Antibody Fv substitutions against a lipoyl-binding domain

The target is a bacterial lipoyl-binding domain-containing protein.

Target sequence: MAYITMAAMYPTMTSGKVDEFLVDIGDTIKKGMPVAEIVAEGYFTLISEYTGTIKEIYVGEGEYVEVDTPIIEIEEEEGE

Starting Fv, numbered sequentially along each chain: VH: EVQLQESGAELMKPGASVKISCKATGYESEVNIMEWIKQRPGHSLEWIGEIFVNSGETYYNEKVKGKVTFTADASSNTAYMQLSSLTSEDSAVYYCARRENADLYWGQGTTLTVSS VL: DIELTQSPATLSVTPGDSVSLSCRASQSISYFLHWYQQKSHESPRLLIKYASIRMSGIPSRFSGSGSGTDFTLSINSVETEDFGVYFCQQNYTQPLTFGGGTKLDIK

Predicted structure:
């Protein structure tokens, strides 16, 4: 299991608001894909560091979330 | 719902200056960014820059350095773009657009004609 | 500055045809490519953001794909209201830049 957390978009950031999710549970994503639009001191795009399937989303749109809080759970794609 | 109202069409002579306004209503956000975009017939759309309406912080395309000045009045939620030393190459439609991350809510455009 | 090169410049079709519009970036812009439609005497309208995410209210006949440098807007079964100019826009880095547009005309 891998988790996308609220990333610090600038050095002094302590929290951000999830403005819109760009993915839904069950979606397949690749590393580098945008997954959420974030509001803090400006607008930022949260990007996946993982390739896999969206398993769960822990927070709602409009919620303020502290930096490093898990937001999205991903079932990582496995090789054979 | 967001609505943007730009000031009306302008007919100007070379060498003059003009100030275009853009008033936003029906929406409020902590991040209050107004974008400015130029559209000339037969040319690509050109990003001029943006202003953070509440703080007055500005970011300009380097290509417009010295041509354009952004200001804003946060209390009326109005952004302004001033163009100086007008030439025929400044003739275009100028859009303001409110930024919501990747989304833009565009005004109706202001037509500027510069002719001798 | 990142150049966006659109092709073809003009595409003449009959309603019911399916079409693909190309946008190529001069360097990788990841997924940060957005598609706009502009009809005569109207402001641009965002159709698709982040290469493939269709905006609310946009018909499902519009779809987008691609990443990196090569992007495609597809319109399945063009309708009469689809005629106009389509342009791509990147926000990967400033300055924001736009493609030159593809005009979708009736044949």
């Amino acid at each position: 299991m891998a988790y996308i957390t609220m990333a610090a978009m600038y050095p002094t950031m302590t929290s951000g608001k999830v403005d819109e999710f760009l993915v839904d549970i069950g979606d397949t994503i690749k590393k580098g894909m945008p997954v959420a639009e974030i509001v803090a001191e400006g607008y930022f795009t949260l990007i996946s560091e993982y390739t896999g399937t969206i398993k769960e989303i822990y927070v709602g749109e409009g919620e303020y979330v502290e930096v490093d809080t898990p937001i999205i759970e991903i079932e990582e794609e496995e090789g054979e | 719902e967001v609505q943007l109202q730009e000031s009306g069409a302008e007919l100007m002579k070379p060498g003059a200056s003009v100030k275009i306004s853009c008033k936003a209503t029906g929406y409020e956000s902590e991040v209050n960014i107004m974008e400015w975009i130029k559209q000339r017939p037969g040319h690509s759309l050109e990003w001029i820059g943006e202003i953070f309406v509440n703080s007055g912080e500005t970011y300009y395309n380097e290509k417009v350095k010295g041509k354009v000045t952004f200001t804003a009045d946060a209390s009326s939620n109005t952004a302004y773009m001033q163009l100086s030393s007008l030439t025929s190459e400044d003739s275009a439609v100028y859009y303001c657009a409110r930024r919501e991350n990747a989304d833009l809510y565009w005004g109706q455009g202001t037509t500027l004609t510069v002719s001798s | 500055d990142i150049e966006l090169t659109q092709s073809p410049a003009t595409l003449s079709v009959t309603p019911g045809d399916s079409v693909s519009l190309s946008c190529r970036a001069s360097q990788s812009i990841s997924y940060f490519l957005h598609w706009y439609q502009q009809k005569s005497h109207e402001s641009p309208r965002l159709l698709i953001k982040y290469a493939s995410i269709r905006m609310s209210g946009i018909p499902s006949r519009f779809s987008g794909s691609g990443s990196g440098t090569d992007f495609t807007l597809s319109i399945n079964s063009v309708e009469t209201e689809d005629f106009g100019v389509y342009f791509c826009q990147q926000n990967y880095t400033q300055p924001l830049t736009f493609g030159g547009g593809t005009k979708l005309d009736i044949k």

All structures and outcomes here are computed predictions, and none has been tested experimentally.

Round 1. The starting design, the first incumbent, takes three VH substitutions: S to G at position 29, R to Q at position 99 and N to P at position 101. S29, in CDR-H1, grazes target Y43. In CDR-H3, R99 rests against Y43 and forms a backbone hydrogen bond with it, while N101 lies against target E37 and Y43. Predicted binding is greatly reduced, and the incumbent stays. The variant has no reliable placement on the target. Glycine loosens a backbone and proline restricts it, so the loops around Y43 may change shape, but no single substitution can be blamed.

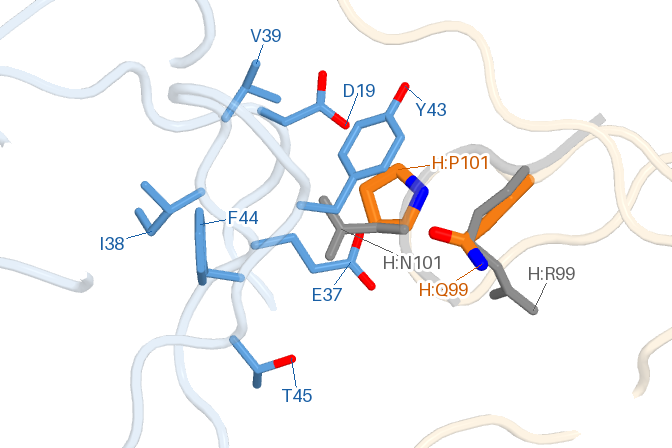
VH N to P at position 101 and R to Q at position 99 near target E37, Y43, F44 and T45, with old side chains in gray, new ones in orange and target residues in blue. In every panel, a dashed line is a polar contact in that particular model; the text counts only contacts that most of the models share.

Round 2. The only substitution is N to D at position 54 of VH, a CDR-H2 site with no lasting target contact. The variant scores below the incumbent and is dropped. D54 makes no steady contact either, but the backbone hydrogen bond from VH R99 to target Y43 disappears. An added negative charge could be unwelcome near an acidic target, though the contacts offer no direct explanation.

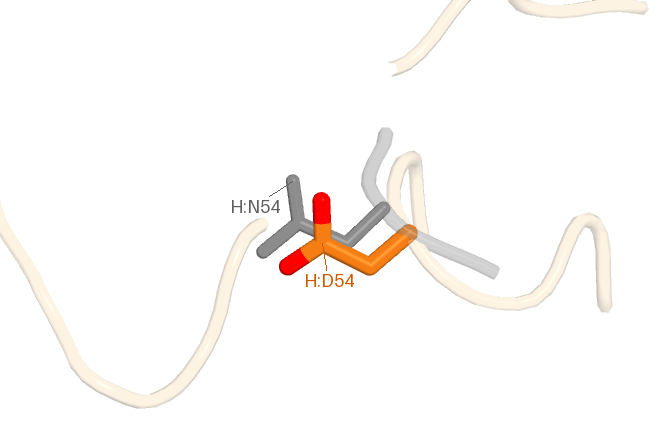
VH N to D at position 54, with no target residue close enough to draw.

Round 3. VH changes from R to H at position 99, where the arginine leans on target Y43 and hydrogen-bonds to it through the backbone. Predicted affinity is much lower, so R99 stays. No dependable complex emerges. Histidine puts a flat aromatic ring close to the backbone, which may fit the base of CDR-H3 less well than a flexible chain does.

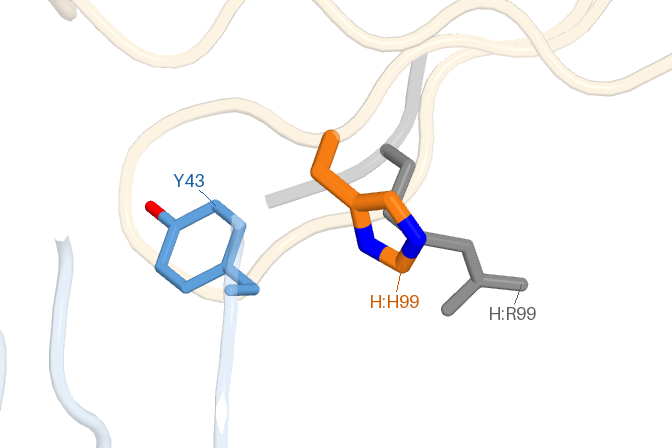
VH R to H at position 99, beside target Y43.

Round 4. In CDR-L1, the substitution is Y to I at position 31 of VL. The tyrosine lies across the target loop formed by G32, M33 and P34. The predicted effect is strongly negative, and the incumbent is retained. The variant's binding mode is unresolved. An aromatic face suits the exposed backbone of a glycine and the ring of a proline, and the shorter, branched isoleucine probably cannot cover the same surface.

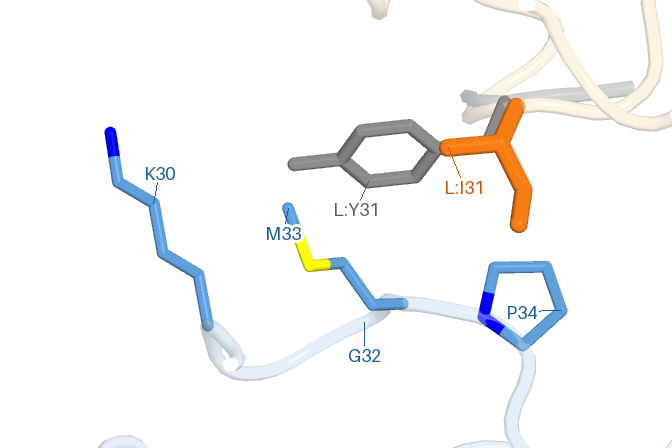
VL Y to I at position 31, overlaid on the incumbent's pose with target K30, G32, M33 and P34.

Round 5. This round combines N to P at position 101 and A to V at position 102 of VH with Y to N at position 92 of VL. N101 sits against target E37 and Y43, A102 has a backbone hydrogen bond to E37, and Y92, in CDR-L3, has no stable contact. Predicted binding is improved, and all three substitutions enter the new incumbent. P101 keeps the packing on E37 and Y43, V102 only brushes E37, and N92 stays off the target. The backbone hydrogen bonds at VH 99 and 102 are both gone, so neither appears essential. Proline may hold CDR-H3 in a useful shape, although its share of the gain is not isolated. It is also present in round 1, so that loss is unlikely to come from proline alone.

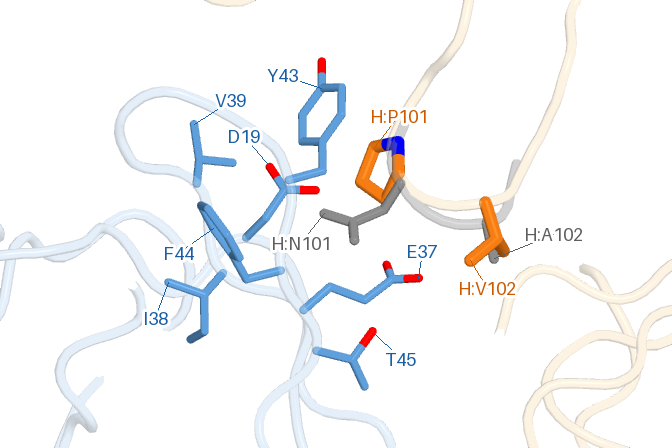
VH N to P at position 101 and A to V at position 102, with target residues including D19, E37, Y43 and F44.

Round 6. The substitutions are F to Q at position 52 of VH, and Y to F at position 31 and Y to R at position 50 of VL. F52 lightly touches target E41, and Y31 covers target G32 to P34. Y50, in CDR-L2, nestles against target L22, P34, E37 and T45 and hydrogen-bonds to the last two. The variant is expected to be a far weaker binder and is set aside. Its position on the target is uncertain. Losing Y50 is a plausible cause, since arginine could pair with E37 but would poorly mimic a ring lying on leucine and proline.

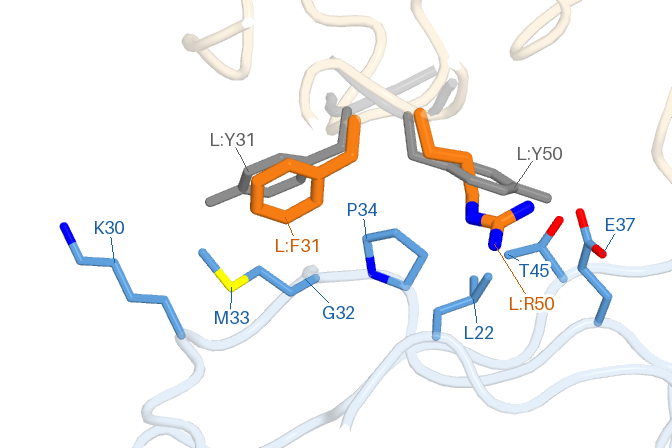
VL Y to R at position 50 and Y to F at position 31, superposed on the incumbent's pose near target L22, G32, P34, E37 and T45.

Round 7. VH takes I to L at position 33 and E to R at position 100, and VL takes Y to R at position 50. I33 presses on target Y43, E100 just reaches it, and Y50 spans target L22, P34, E37 and T45. This variant scores far below the incumbent, which stands. No convincing pose is found. The added positive charge suits the target's acidity in principle, but apparently cannot offset the altered packing at VL 50, VH 33 or both.

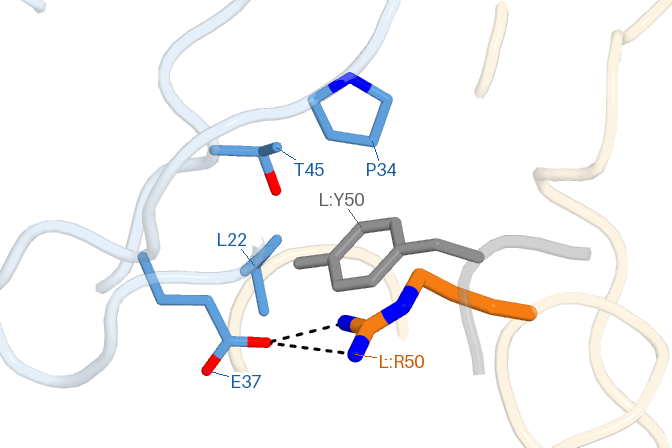
VL Y to R at position 50, among target L22, P34, E37 and T45.

Round 8. E to K at position 100 of VH accompanies Y to F at position 31 and Y to K at position 50 of VL. E100 has marginal contact with target Y43, while the two tyrosines flank target P34, with Y50 also bonded to E37 and T45. Predicted affinity is far lower, and nothing is kept. The model cannot settle on an interface. As with arginine, lysine at VL 50 offers charge where a ring and hydroxyl seem to be needed, though the other substitutions may contribute.

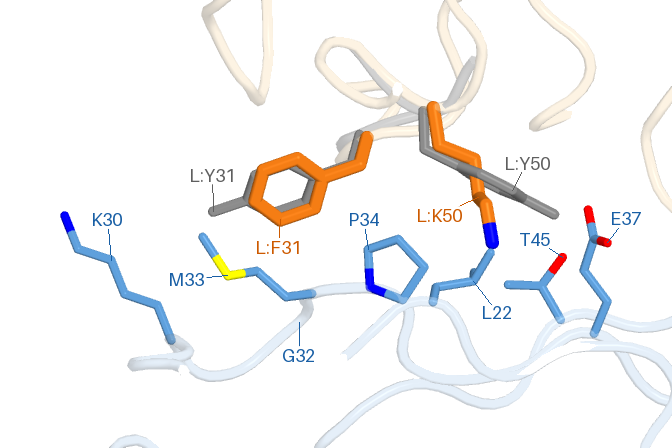
VL Y to K at position 50 and Y to F at position 31, placed on the incumbent's pose beside target L22, M33, P34, E37 and T45.

Round 9. R to P at position 99 of VH is joined by N to D at position 91 and Q to L at position 94 of VL. R99 lies against target Y43, and neither CDR-L3 residue has a regular contact. The predicted effect is negative, leaving the incumbent in place. P99 still meets Y43, and D91 and L94 remain uninvolved. However, VH V31 loses its backbone hydrogen bond to Y43, and VH I33 no longer packs there. The substitutions may shift how CDR-H1 meets this tyrosine.

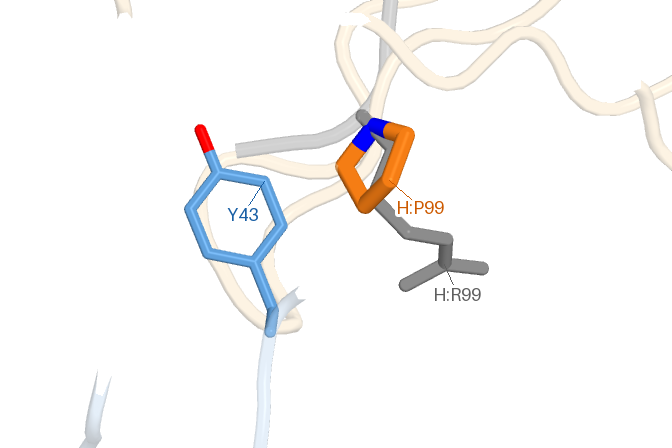
VH R to P at position 99, next to target Y43.

Round 10. All three substitutions are in VL: Y to F at position 31, K to N at position 49 and Y to M at position 50. The framework residue K49 forms salt bridges with target E20 and E37, and the tyrosines cover the patch around target P34. Predicted binding is sharply reduced, and the variant is discarded. It cannot be placed with confidence. Asparagine cannot form salt bridges and methionine lacks the tyrosine hydroxyl, so target E37 probably loses two polar partners at once.

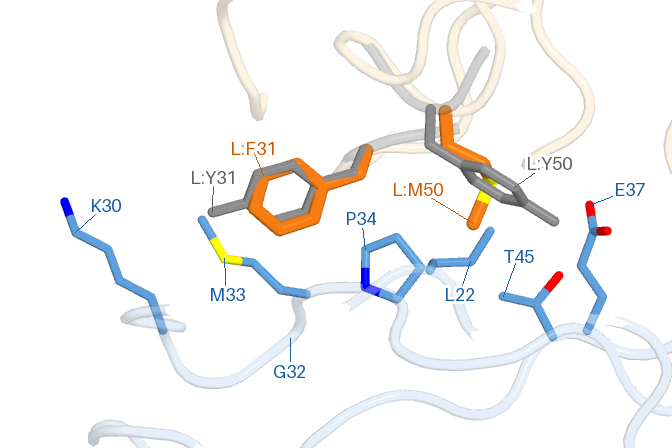
VL Y to M at position 50 and Y to F at position 31, mapped onto the incumbent's pose with target L22, G32, P34, E37 and T45.

Round 11. VH receives R to M at position 99 and P to D at position 101, and VL receives Y to F at position 31. R99 contacts target Y43, P101 contacts E37 and Y43, and Y31 rests on target G32 to P34. A much weaker binder is predicted, so the incumbent continues. There is no trustworthy pose to inspect. Aspartate would bring a negative charge next to E37, a likely source of repulsion. F31 appears only alongside other substitutions, so the value of that tyrosine's hydroxyl remains unknown.

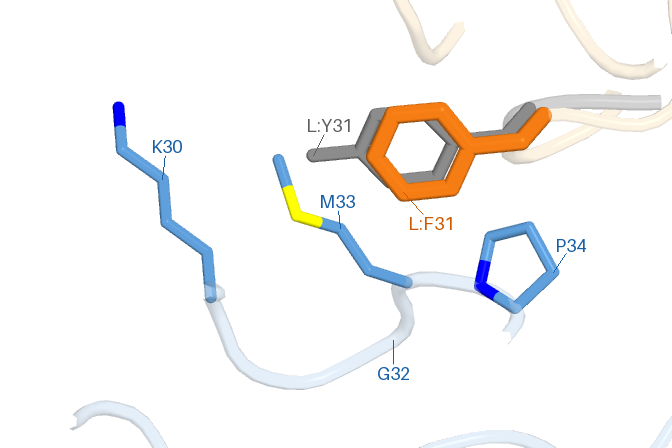
VL Y to F at position 31, overlaid on the incumbent's pose against target K30, G32, M33 and P34.

Round 12. The variant has P to Q at position 101 of VH, with K to R at position 49 and Y to M at position 50 of VL. All three original residues meet target E37: P101 by packing, K49 by a salt bridge and Y50 by packing and a hydrogen bond. It scores well below the incumbent and is not carried forward. The arrangement of the complex is unclear. Arginine preserves the charge at VL 49, which suggests that charge alone cannot hold this site when its neighbors change.

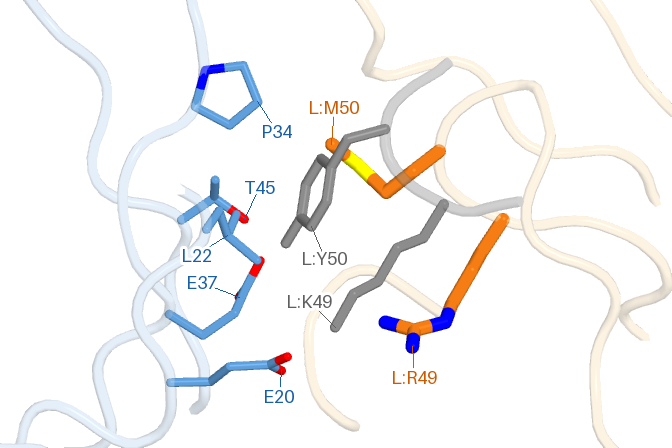
VL Y to M at position 50 and K to R at position 49, near target E20, L22, P34, E37 and T45.

Round 13. The substitutions are R to P at position 99 and V to P at position 102 of VH, plus S to G at position 30 of VL. R99 sits on target Y43, while V102 and S30 skim target E37 and G32, respectively. Predicted affinity falls steeply, and the incumbent holds. No consistent binding mode appears. Together with P101, the new prolines crowd a short CDR-H3 and may lock it in an unsuitable shape, while glycine could loosen CDR-L1.

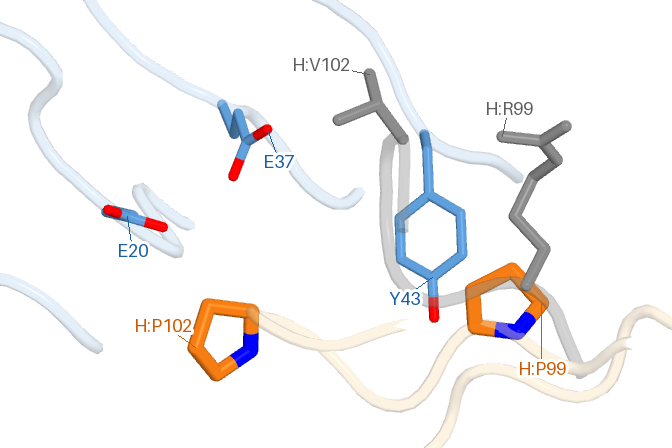
VH V to P at position 102 and R to P at position 99, superposed on the incumbent's pose with target E20, E37 and Y43.

Round 14. P to D at position 101 of VH comes with Y to Q at position 31 and F to L at position 32 of VL. P101 lies against target E37 and Y43, Y31 against G32 to P34, and F32 against T45 and I47. The predicted effect is heavily negative, and the variant is rejected. Its interface is undetermined. CDR-L1 gives up two aromatic rings while an acid arrives beside E37, and either could account for the loss.

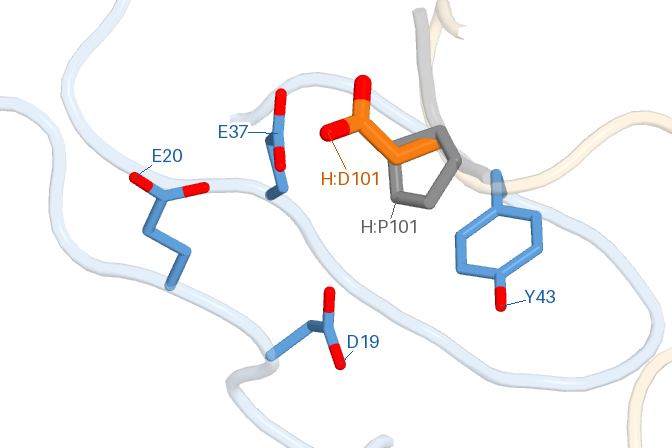
VH P to D at position 101, near target D19, E20, E37 and Y43.

Round 15. A single CDR-H3 substitution is made, D to L at position 103 of VH. D103 has no steady contact in the incumbent, although in the starting design it lies near the like charges of target E20 and E37. Predicted affinity is higher, and this variant becomes the incumbent. L103 makes no persistent contact itself. Elsewhere in VH, Y27 gains a hydrogen bond to target Y43 and V31 packs against target E41, while I33 and R99 lose their packing on Y43 and E100 approaches the like charge of target D19. Removing an acid near an acidic surface is a plausible benefit, but the mixed contact changes do not establish it.

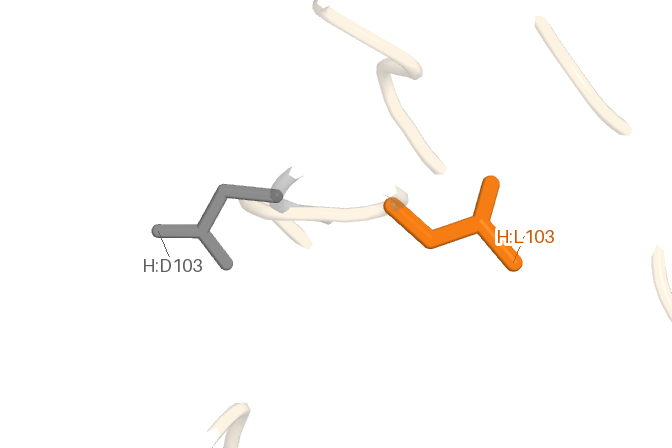
VH D to L at position 103, with no target residue within drawing range.

Round 16. Three substitutions go into VH: N to D at position 54, R to Q at position 99 and L to Q at position 104. R99 now only grazes target Y43, and the other two have no lasting contact. The variant is expected to be a stronger binder and replaces the incumbent. Q99 also grazes Y43, while D54 and Q104 stay clear. In VH, E30 gains packing on target V39, I33 returns to Y43, and E100 no longer sits close to target D19, although Y27 and S29 lose hydrogen bonds to Y43. The gain seems indirect and cannot be assigned to one substitution. D54 scores below the incumbent on its own in round 2, so its effect either depends on context or is outweighed here.

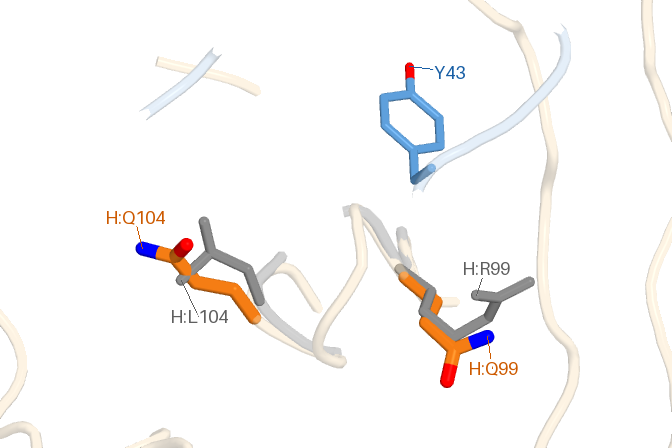
VH R to Q at position 99 and L to Q at position 104, with target Y43.

The best design overall is the round 16 variant, which carries the substitutions of rounds 5, 15 and 16. Its predicted binding is greatly improved over the start, and its interface is modelled with confidence.

Final Fv: VH: EVQLQESGAELMKPGASVKISCKATGYESEVNIMEWIKQRPGHSLEWIGEIFVDSGETYYNEKVKGKVTFTADASSNTAYMQLSSLTSEDSAVYYCARQEPVLQYWGQGTTLTVSS VL: DIELTQSPATLSVTPGDSVSLSCRASQSISYFLHWYQQKSHESPRLLIKYASIRMSGIPSRFSGSGSGTDFTLSINSVETEDFGVYFCQQNNTQPLTFGGGTKLDIK

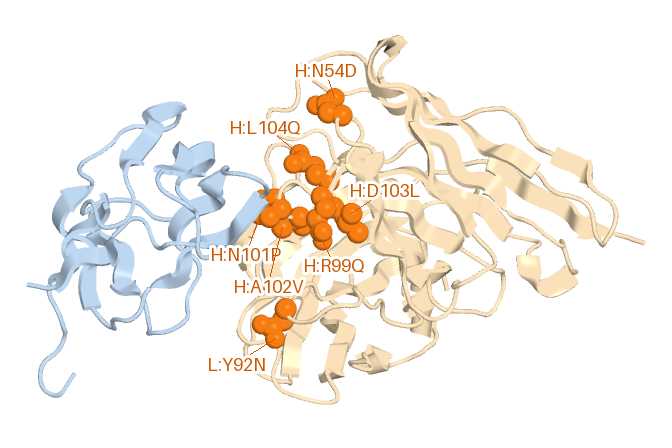
The whole final complex, with the target in pale blue, the Fv in pale orange and side chains that differ from the start as orange spheres.

Against this target, the predictions favor keeping the aromatic surface of VL: Y31 over target G32 to P34, F32 on T45 and I47, and Y50 between L22, P34, E37 and T45, where it supplies both packing and hydrogen bonds. VL I53 adds nonpolar contact with L22, and the positive charge of VL K49 pairs with target E20 and E37. Every variant that alters VL 31, 32, 49 or 50 has much lower predicted affinity, though only Y to I at position 31 is tested alone.

In VH, the favored arrangement surrounds target Y43 with the compact nonpolar side chains of V31, I33 and P101, helped by packing from E100 and a backbone hydrogen bond from V31. P101 also reaches target E37 and F44. An acid suits VH 30, where it forms a salt bridge with target K17 and a hydrogen bond with Y64, whereas leucine is preferred to aspartate at VH 103. The predictions argue against histidine at VH 99 and, less directly, against further prolines in CDR-H3, an acid at VH 101 and trading VL Y50 for a positive charge.